# A nanobody against a DOMON-like domain

The surface this nanobody covers, on a DOMON-like domain-containing protein from Pseudomonadota, is a pocket of aromatic and charged side chains bordered by a proline-rich loop. All structures and binding outcomes here are computed predictions, not laboratory measurements.

Target: MRRALTRHPTTPCPAVETIEVEAGRTSRGGLALRYRLRGVLADLIVPGPAVPARMDGLWEHTCFEAFVSFGGDGYLEFNVAPSGRWAAYRFEGYRKGMAPFETDPPRIEVEAGASQLDVRVDLALPEAGPVRLGLTAVIEAADGGLSYWALAHPPGPPDFHRAETRVLAL

Starting nanobody: QVQLQESGGGLVQPGGSLRLSCAASGFIYRNDWLSWVRQAPGEGREWVSSIQVKNGNTYYADSVKGRFTIARDNVKNTLYLLMDSLKSDDTAVYYCARINPGGSDESWGQGTQVTVSS

Co-folded model of the target and the binder:
């Protein structure tokens, strides 16, 4: 249930010690997720609180993500920023047929301190049944560099959309 | 919005060489990765090679390392794949792609056919 994200080796980020994730089901069949970053937050750029709303392009900055497959080639992508901004997309297959995914706004709770960032997310899912889940993070360092963290990285460049990242069964 | 157009594919004999080109129109961001991806008939897409825009670092699949070279010409906004020592297993449609690792904003070309046959 509790796992650590792995930093892609081509994208160093010395300010982050660990990113731990927890995943489970809500009573309504959705996903309850927790991302806990430990490190030196002064050396990171973490978006401050904003009015909760859907927003595209969150992955250009510090952002936590979930990729959900229901057994076919298609999948959902959820993006959650520490600001409370979020996005959801659906795909028909690997990076194919992208469209906004209409869904209830996720419940997002964020706690930040000098050495820890704790993000809790409840996501609604459009259907019942088992899922394959990929959990990832984009972390922006104070120098502007981005690092890419995932449960698993297939060979090659960082790429969260590859099915090999979806290693959790729930 | 980026549009990508591949060219340079064709029929070659085993051991031969080709240079693929990918002309980009539009803006390429520093956090983007430019990639070559191939697909043989009846198979899924297979990553071949990438270049990281912000630093120029290059990466290759094990199946092509030492035989293929990726390069970028920033002035012409063009990505190249120099393919040497071609094998029949290299037969595929080759796609150029702009991919952001964490994002959904991507661009793919329409592909160029490479056929390696005696």
């Amino acid at each position: 249930m509790r796992r650590a994200l792995t930093r892609h080796p081509t994208t160093p980020c010395p300010a982050v010690e660990t990113i731990e994730v927890e995943a489970g089901r809500t009573s309504r069949g959705g996903l309850a997720l927790r991302y806990r970053l430990r490190g030196v937050l002064a050396d990171l750029i973490v978006p401050g609180p904003a009015v909760p709303a859907r927003m595209d392009g969150l992955w250009e900055h510090t952002c936590f993500e979930a990729f959900v497959s229901f057994g076919g080639d298609g999948y959902l992508e959820f993006n959650v920023a520490p600001s409370g901004r979020w996005a959801a997309y659906r795909f028909e297959g690997y990076r194919k047929g992208m469209a906004p995914f209409e869904t209830d706004p996720p419940r997002i709770e964020v706690e930040a301190g000098a050495s820890q960032l704790d993000v809790r997310v409840d996501l609604a899912l459009p259907e019942a049944g088992p899922v394959r889940l990929g959990l990832t993070a984009v972390i922006e360092a104070a120098d502007g560099g981005l690092s890419y963290w995932a449960l698993a990285h297939p060979p090659g460049p960082p790429d969260f959309h590859r099915a090999e990242t979806r290693v959790l069964a729930l | 919005q980026v549009q990508l157009q591949e060219s340079g594919g064709g029929l070659v004999q085993p051991g031969g060489s080709l240079r693929l080109s990918c002309a980009a129109s539009g803006f390429i961001y520093r956090n983007d990765w430019l990639s070559w991806v191939r697909q043989a008939p009846g198979e899924g897409r297979e990553w071949v090679s990438s270049i990281q825009v912000k630093n120029g670092n290059t990466y290759y699949a094990d199946s092509v390392k030492g035989r293929f070279t990726i390069a970028r010409d920033n002035v012409k906004n063009t990505l190249y794949l120099l393919m040497d020592s071609l094998k029949s297993d290299d037969t595929a449609v080759y796609y150029c792609a702009r991919i952001n690792p964490g994002g959904s904003d991507e661009s793919w070309g329409q592909g160029t056919q490479v056929t390696v046959s005696s």

Numbering runs sequentially along each chain, not by an antibody scheme. The binder's CDR3 lies among target W59, R95, Y148, F160 and H161, while binder W33 and W47 rest on the loop around target P157. Each mutant is built on the baseline, the best design so far.

## CDR3 and the pocket

The first mutant is G102L, at a CDR3 glycine that only grazes target W59, E65, E77, V138, Y148 and F160. As a variant of the baseline, it is predicted to be a far weaker binder. The nanobody can no longer be placed reliably, perhaps because leucine overfills the pocket.

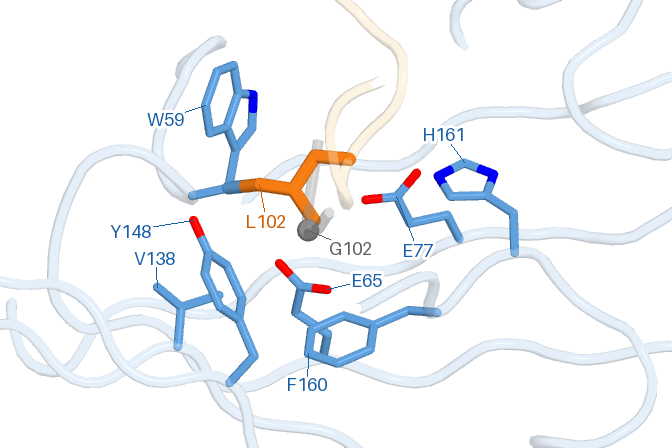
G102L among target W59, E65, Y148 and F160, with the old side chain gray, the new one orange and target residues blue. Only one of the repeated predictions is pictured each time, with dashes for its possible hydrogen bonds; the discussion ignores those that don't recur across predictions.

G102S and G103L change that glycine and its neighbor, whose backbone hydrogen-bonds to target R95 and H161. With both applied, predicted binding is reduced. No dependable pose emerges to show which swap is responsible.

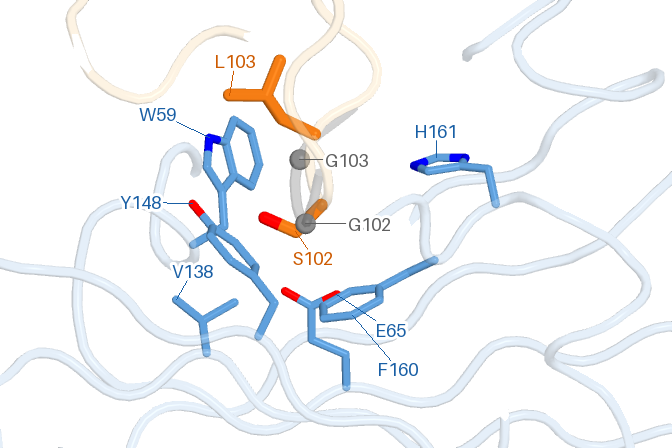
G102S and G103L near target W59, E65 and H161.

G102S now comes with E106D, at a glutamate salt-bridged to target R95. This pair is predicted to outperform the baseline and is carried forward. Aspartate keeps the bridge, while serine hydrogen-bonds to target E65, packs against Y148 and F160, and bonds through its backbone to H161. A small hydroxyl beside a carboxylate is the likely benefit, though neither swap is tested alone.

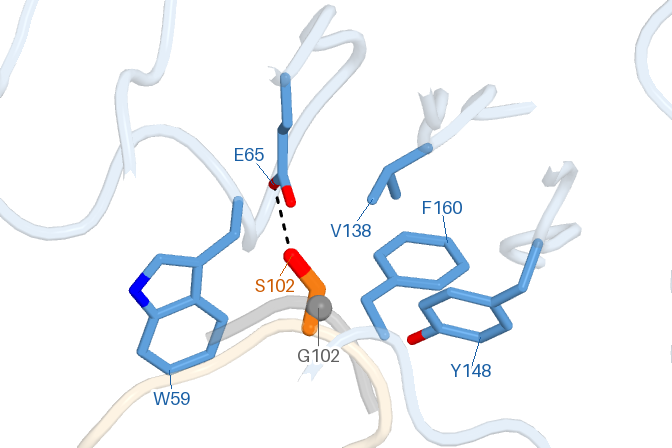
G102S beside target E65, Y148 and F160.

D105M replaces a CDR3 aspartate lying against target W59. This variant is modelled as about equally effective, so the baseline stays. Methionine merely brushes target R95 and M98, suggesting that the aspartate's contact is worth little.

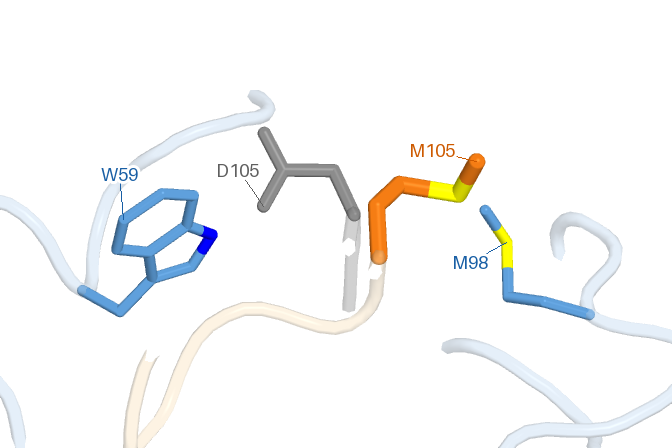
D105M with target W59 and M98.

## The pocket and its flanking loops

Y59Q changes a CDR2 tyrosine resting on target T10, and S102N changes the serine bonded to target E65. With these applied, binding is expected to fall sharply. Glutamine moves to target P155 and G156, asparagine loses the E65 bond, and binder G103 loses its bond to target R95. The larger amide may push CDR3 out of register.

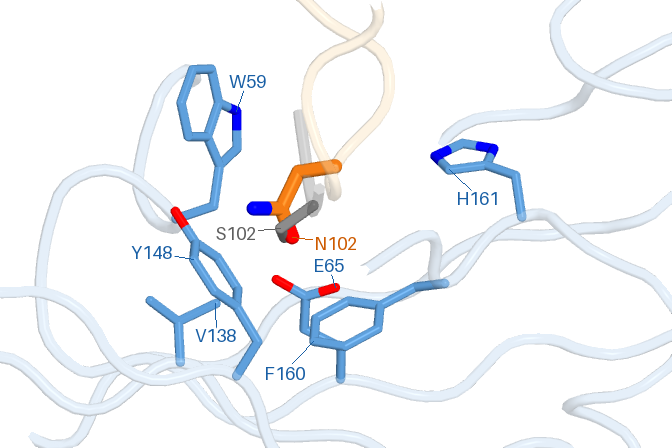
S102N among target W59, E65, F160 and H161.

Y59N and S102V revisit those binder positions, joined by N100L, where asparagine touches target W59 and bonds through its backbone to R95. The set is predicted to underperform the baseline. Valine packs in the pocket but has no hydroxyl for target E65, and packing fades at binder positions 59 and 100. Any of these losses could matter.

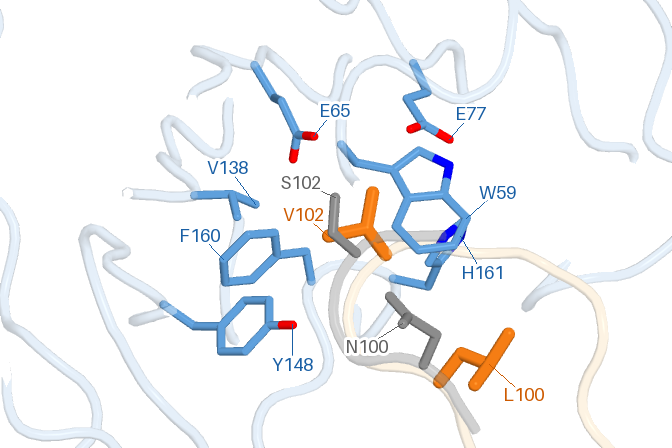
S102V and N100L near target W59, E65 and Y148.

Q52A trims a CDR2 glutamine skimming target T10 and T11, while S102W and G103I replace residues bonded to target E65, R95 and H161. This variant is a far weaker predicted binder. It has no reliable pose, plausibly because the pocket cannot take so much bulk.

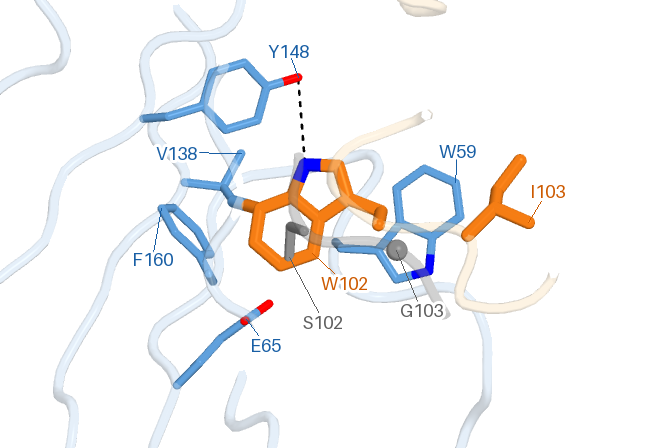
S102W and G103I with target W59, Y148 and F160.

W33M replaces the CDR1 tryptophan spanning target T10, P157 and P158, and D106M removes the charge paired with target R95. With both applied, computed binding is reduced. Binder M33 keeps only target P157, while M106 touches target F91 and R95 without a salt bridge. Aromatic rings stack well on prolines, so losing the indole may be costly.

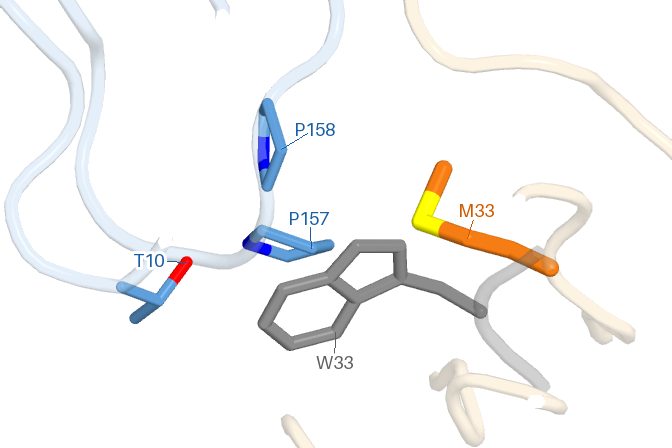
W33M against target T10, P157 and P158.

S50D alters a CDR2 serine on target P157, alongside S102T and G103D at the hydrogen-bonded CDR3 tip. The set is predicted to fall far below the baseline. Binder D50 still touches target P157, but threonine misses the bond to target E65 despite its hydroxyl, and binder D103 loses the bond to target H161. Branching and added negative charge probably suit this partly acidic pocket poorly.

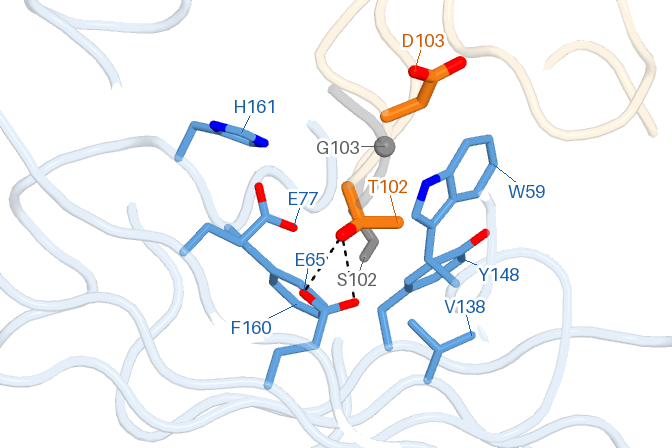
S102T and G103D near target W59, E65, E77 and H161.

## Around the rim

R30Y replaces a CDR1 arginine bonded to the backbone of target G144, and D106Q neutralizes the partner of target R95. This variant is expected to be a weaker binder. Tyrosine finds no lasting contact, and glutamine bonds to the R95 backbone in place of the salt bridge. Either loss might explain the drop.

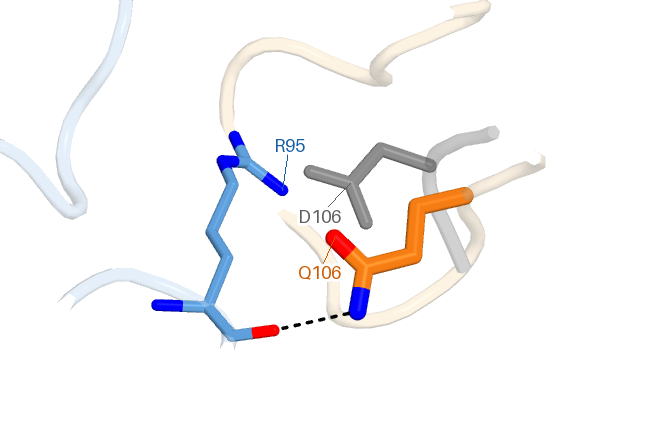
D106Q beside target R95.

Y59R and S104T change binder residues that lean on target T10 and F91, respectively. With these applied, predicted binding declines. Arginine shifts to target G156, and threonine touches target W59, Y89, F91 and M98, yet binder S102 loses its bonds to target E65 and H161. The extra packing seems to unseat the CDR3 tip.

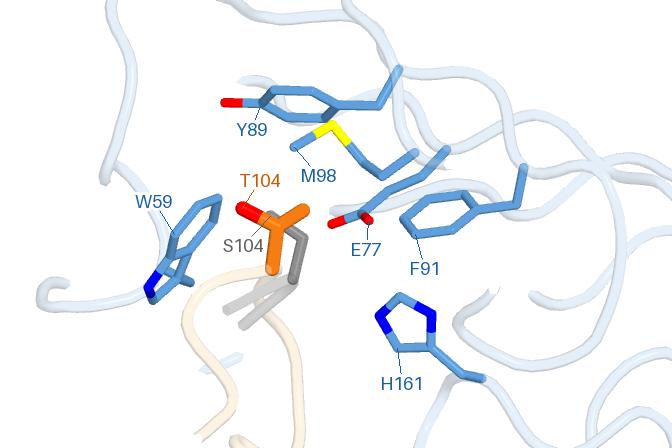
S104T among target W59, Y89, F91 and M98.

W33Y and Y59K alter the binder's tryptophan on target T10, P157 and P158 and its tyrosine on T10. The pair underperforms the baseline in the prediction. Binder Y33 keeps both prolines, but neither new residue sits firmly on target T10, which may be the cost.

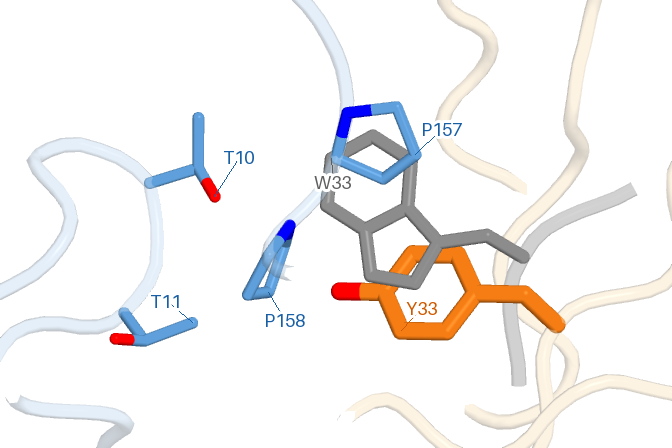
W33Y with target T10, P157 and P158.

## CDR3 and the CDR2 face

S50Y, S102R and D106W replace the binder's contacts with target P157, E65 and R95, respectively. This variant is modelled as a far weaker binder. No trustworthy pose remains, though arginine plausibly crowds the pocket.

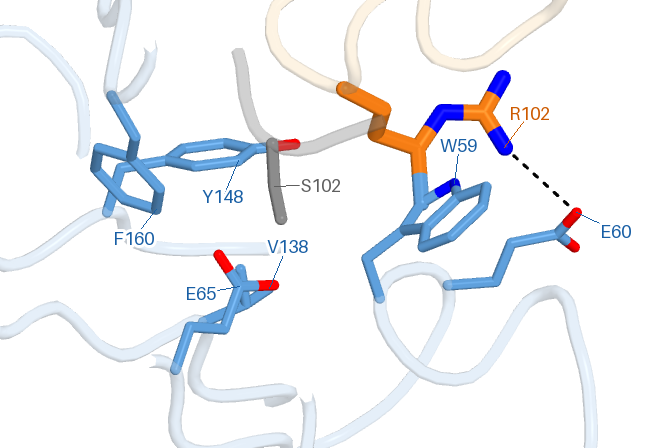
S102R near target W59, E60, E65 and F160.

Q52L, S104G and D105L change the glutamine skimming target T10 and T11, the serine on target F91 and the aspartate on target W59. With all three applied, predicted binding is enhanced, and this becomes the baseline. Binder G104 bonds through its backbone to target R95, L105 lies on target M98, and L52 makes no stable contact. Glycine may let the loop settle and bring two hydrophobic side chains together. The gain comes despite losing the binder's D106 salt bridge and its G103 bond to target H161.

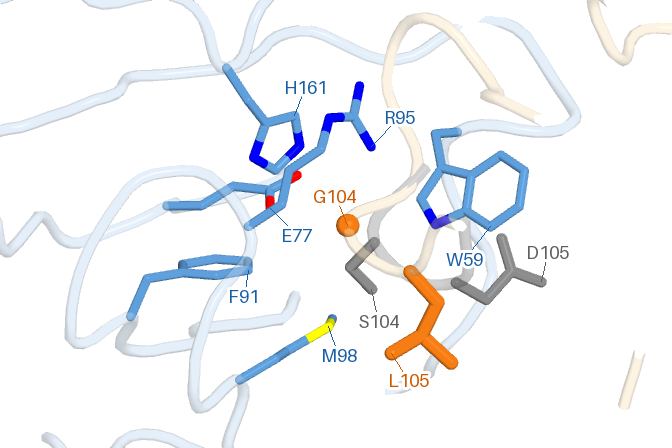
S104G and D105L with target F91, R95 and M98.

G104A and L105I modify those new contacts with target R95 and M98. The pair is predicted to underperform the baseline by a wide margin. Both residues now touch target W59, alanine also meets F91, and their previous contacts disappear. An added methyl and a branch nearer the backbone may restrict the loop's shape.

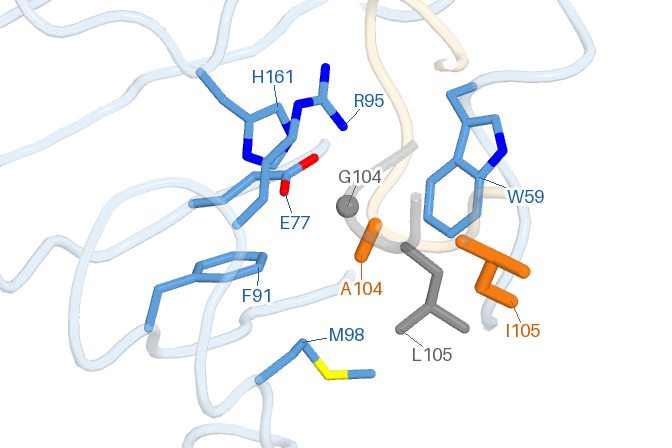
G104A and L105I near target W59, F91, R95 and M98.

S50W enlarges the CDR2 serine, which by now scarcely reaches target P157. This variant is a stronger predicted binder and becomes the baseline. The indole covers target G156 and P157, probably supplying a flat face that serine cannot. Binder R45, W47 and I99 also gain target Y94, R162 and R95, respectively, although binder N31 leaves target L146 and the G104 backbone bond is lost.

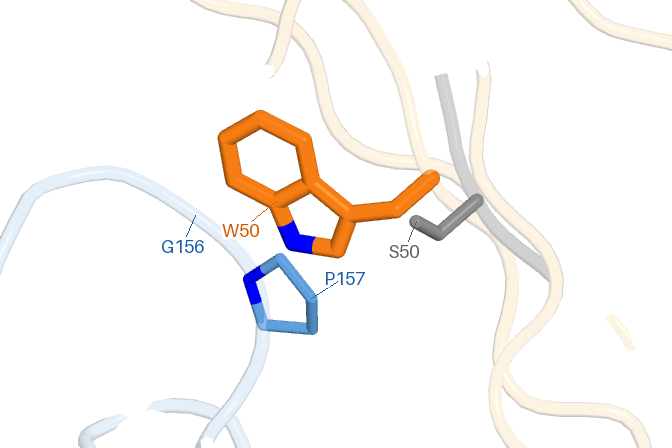
S50W against target G156 and P157.

G103L adds a side chain where the binder's backbone bonds to target R95. With it applied, binding is expected to weaken. Leucine keeps that bond and reaches target W59, but binder R45, I99 and S102 lose their packing on target Y94, R95 and F160, respectively. The bulk probably shifts how the nanobody sits.

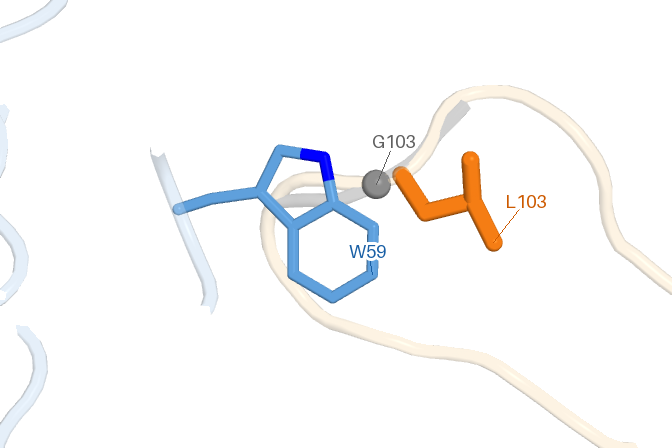
G103L beside target W59.

W50S removes the indole from target G156 and P157, N55G changes a CDR2 residue with no regular target partner, and G103L again replaces the glycine bonded to target R95. The set is predicted to underperform the baseline. Serine retains only target P157, leucine again meets target W59, and the contacts gained alongside binder W50 vanish. New CDR1 contacts with target W59 and E60 apparently do not compensate.

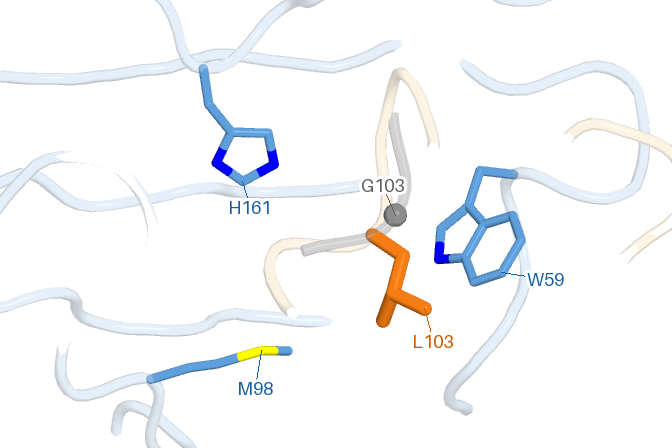
G103L with target W59, M98 and H161.

## The whole interface

The best design carries S50W, Q52L, G102S, S104G, D105L and E106D, and is predicted to bind far better than the start.

Final nanobody: QVQLQESGGGLVQPGGSLRLSCAASGFIYRNDWLSWVRQAPGEGREWVSWILVKNGNTYYADSVKGRFTIARDNVKNTLYLLMDSLKSDDTAVYYCARINPSGGLDSWGQGTQVTVSS

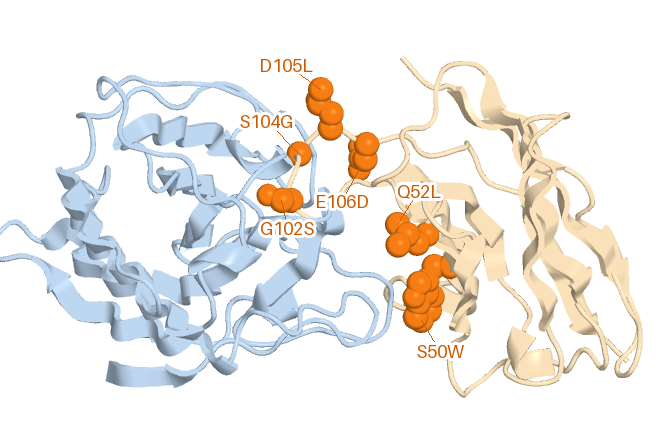
The final complex, with the target pale blue, the binder pale orange and side chains that differ from the start as orange spheres.

The predictions favor a compact CDR3 tip. Binder N100, P101 and G103 supply backbone hydrogen bonds, and serine at 102 offers a small hydroxyl to target E65. Glycine is preferred at 103 and apparently at 104, followed by leucine at 105 against target M98, although those last two residues arrive together. Aspartate at 106 stays against target R95, but its salt bridge appears dispensable.

Outside the pocket, the predictions favor broad aromatic faces: tryptophans at binder 33, 47 and 50 around target P157, and tyrosine at binder 59 on target T10. Of these, only W50 is tested alone. The main thing to avoid is bulk at binder 102 to 104. Every mutant with something larger than serine at 102, or any side chain at 103, loses predicted binding, even when it makes new contacts.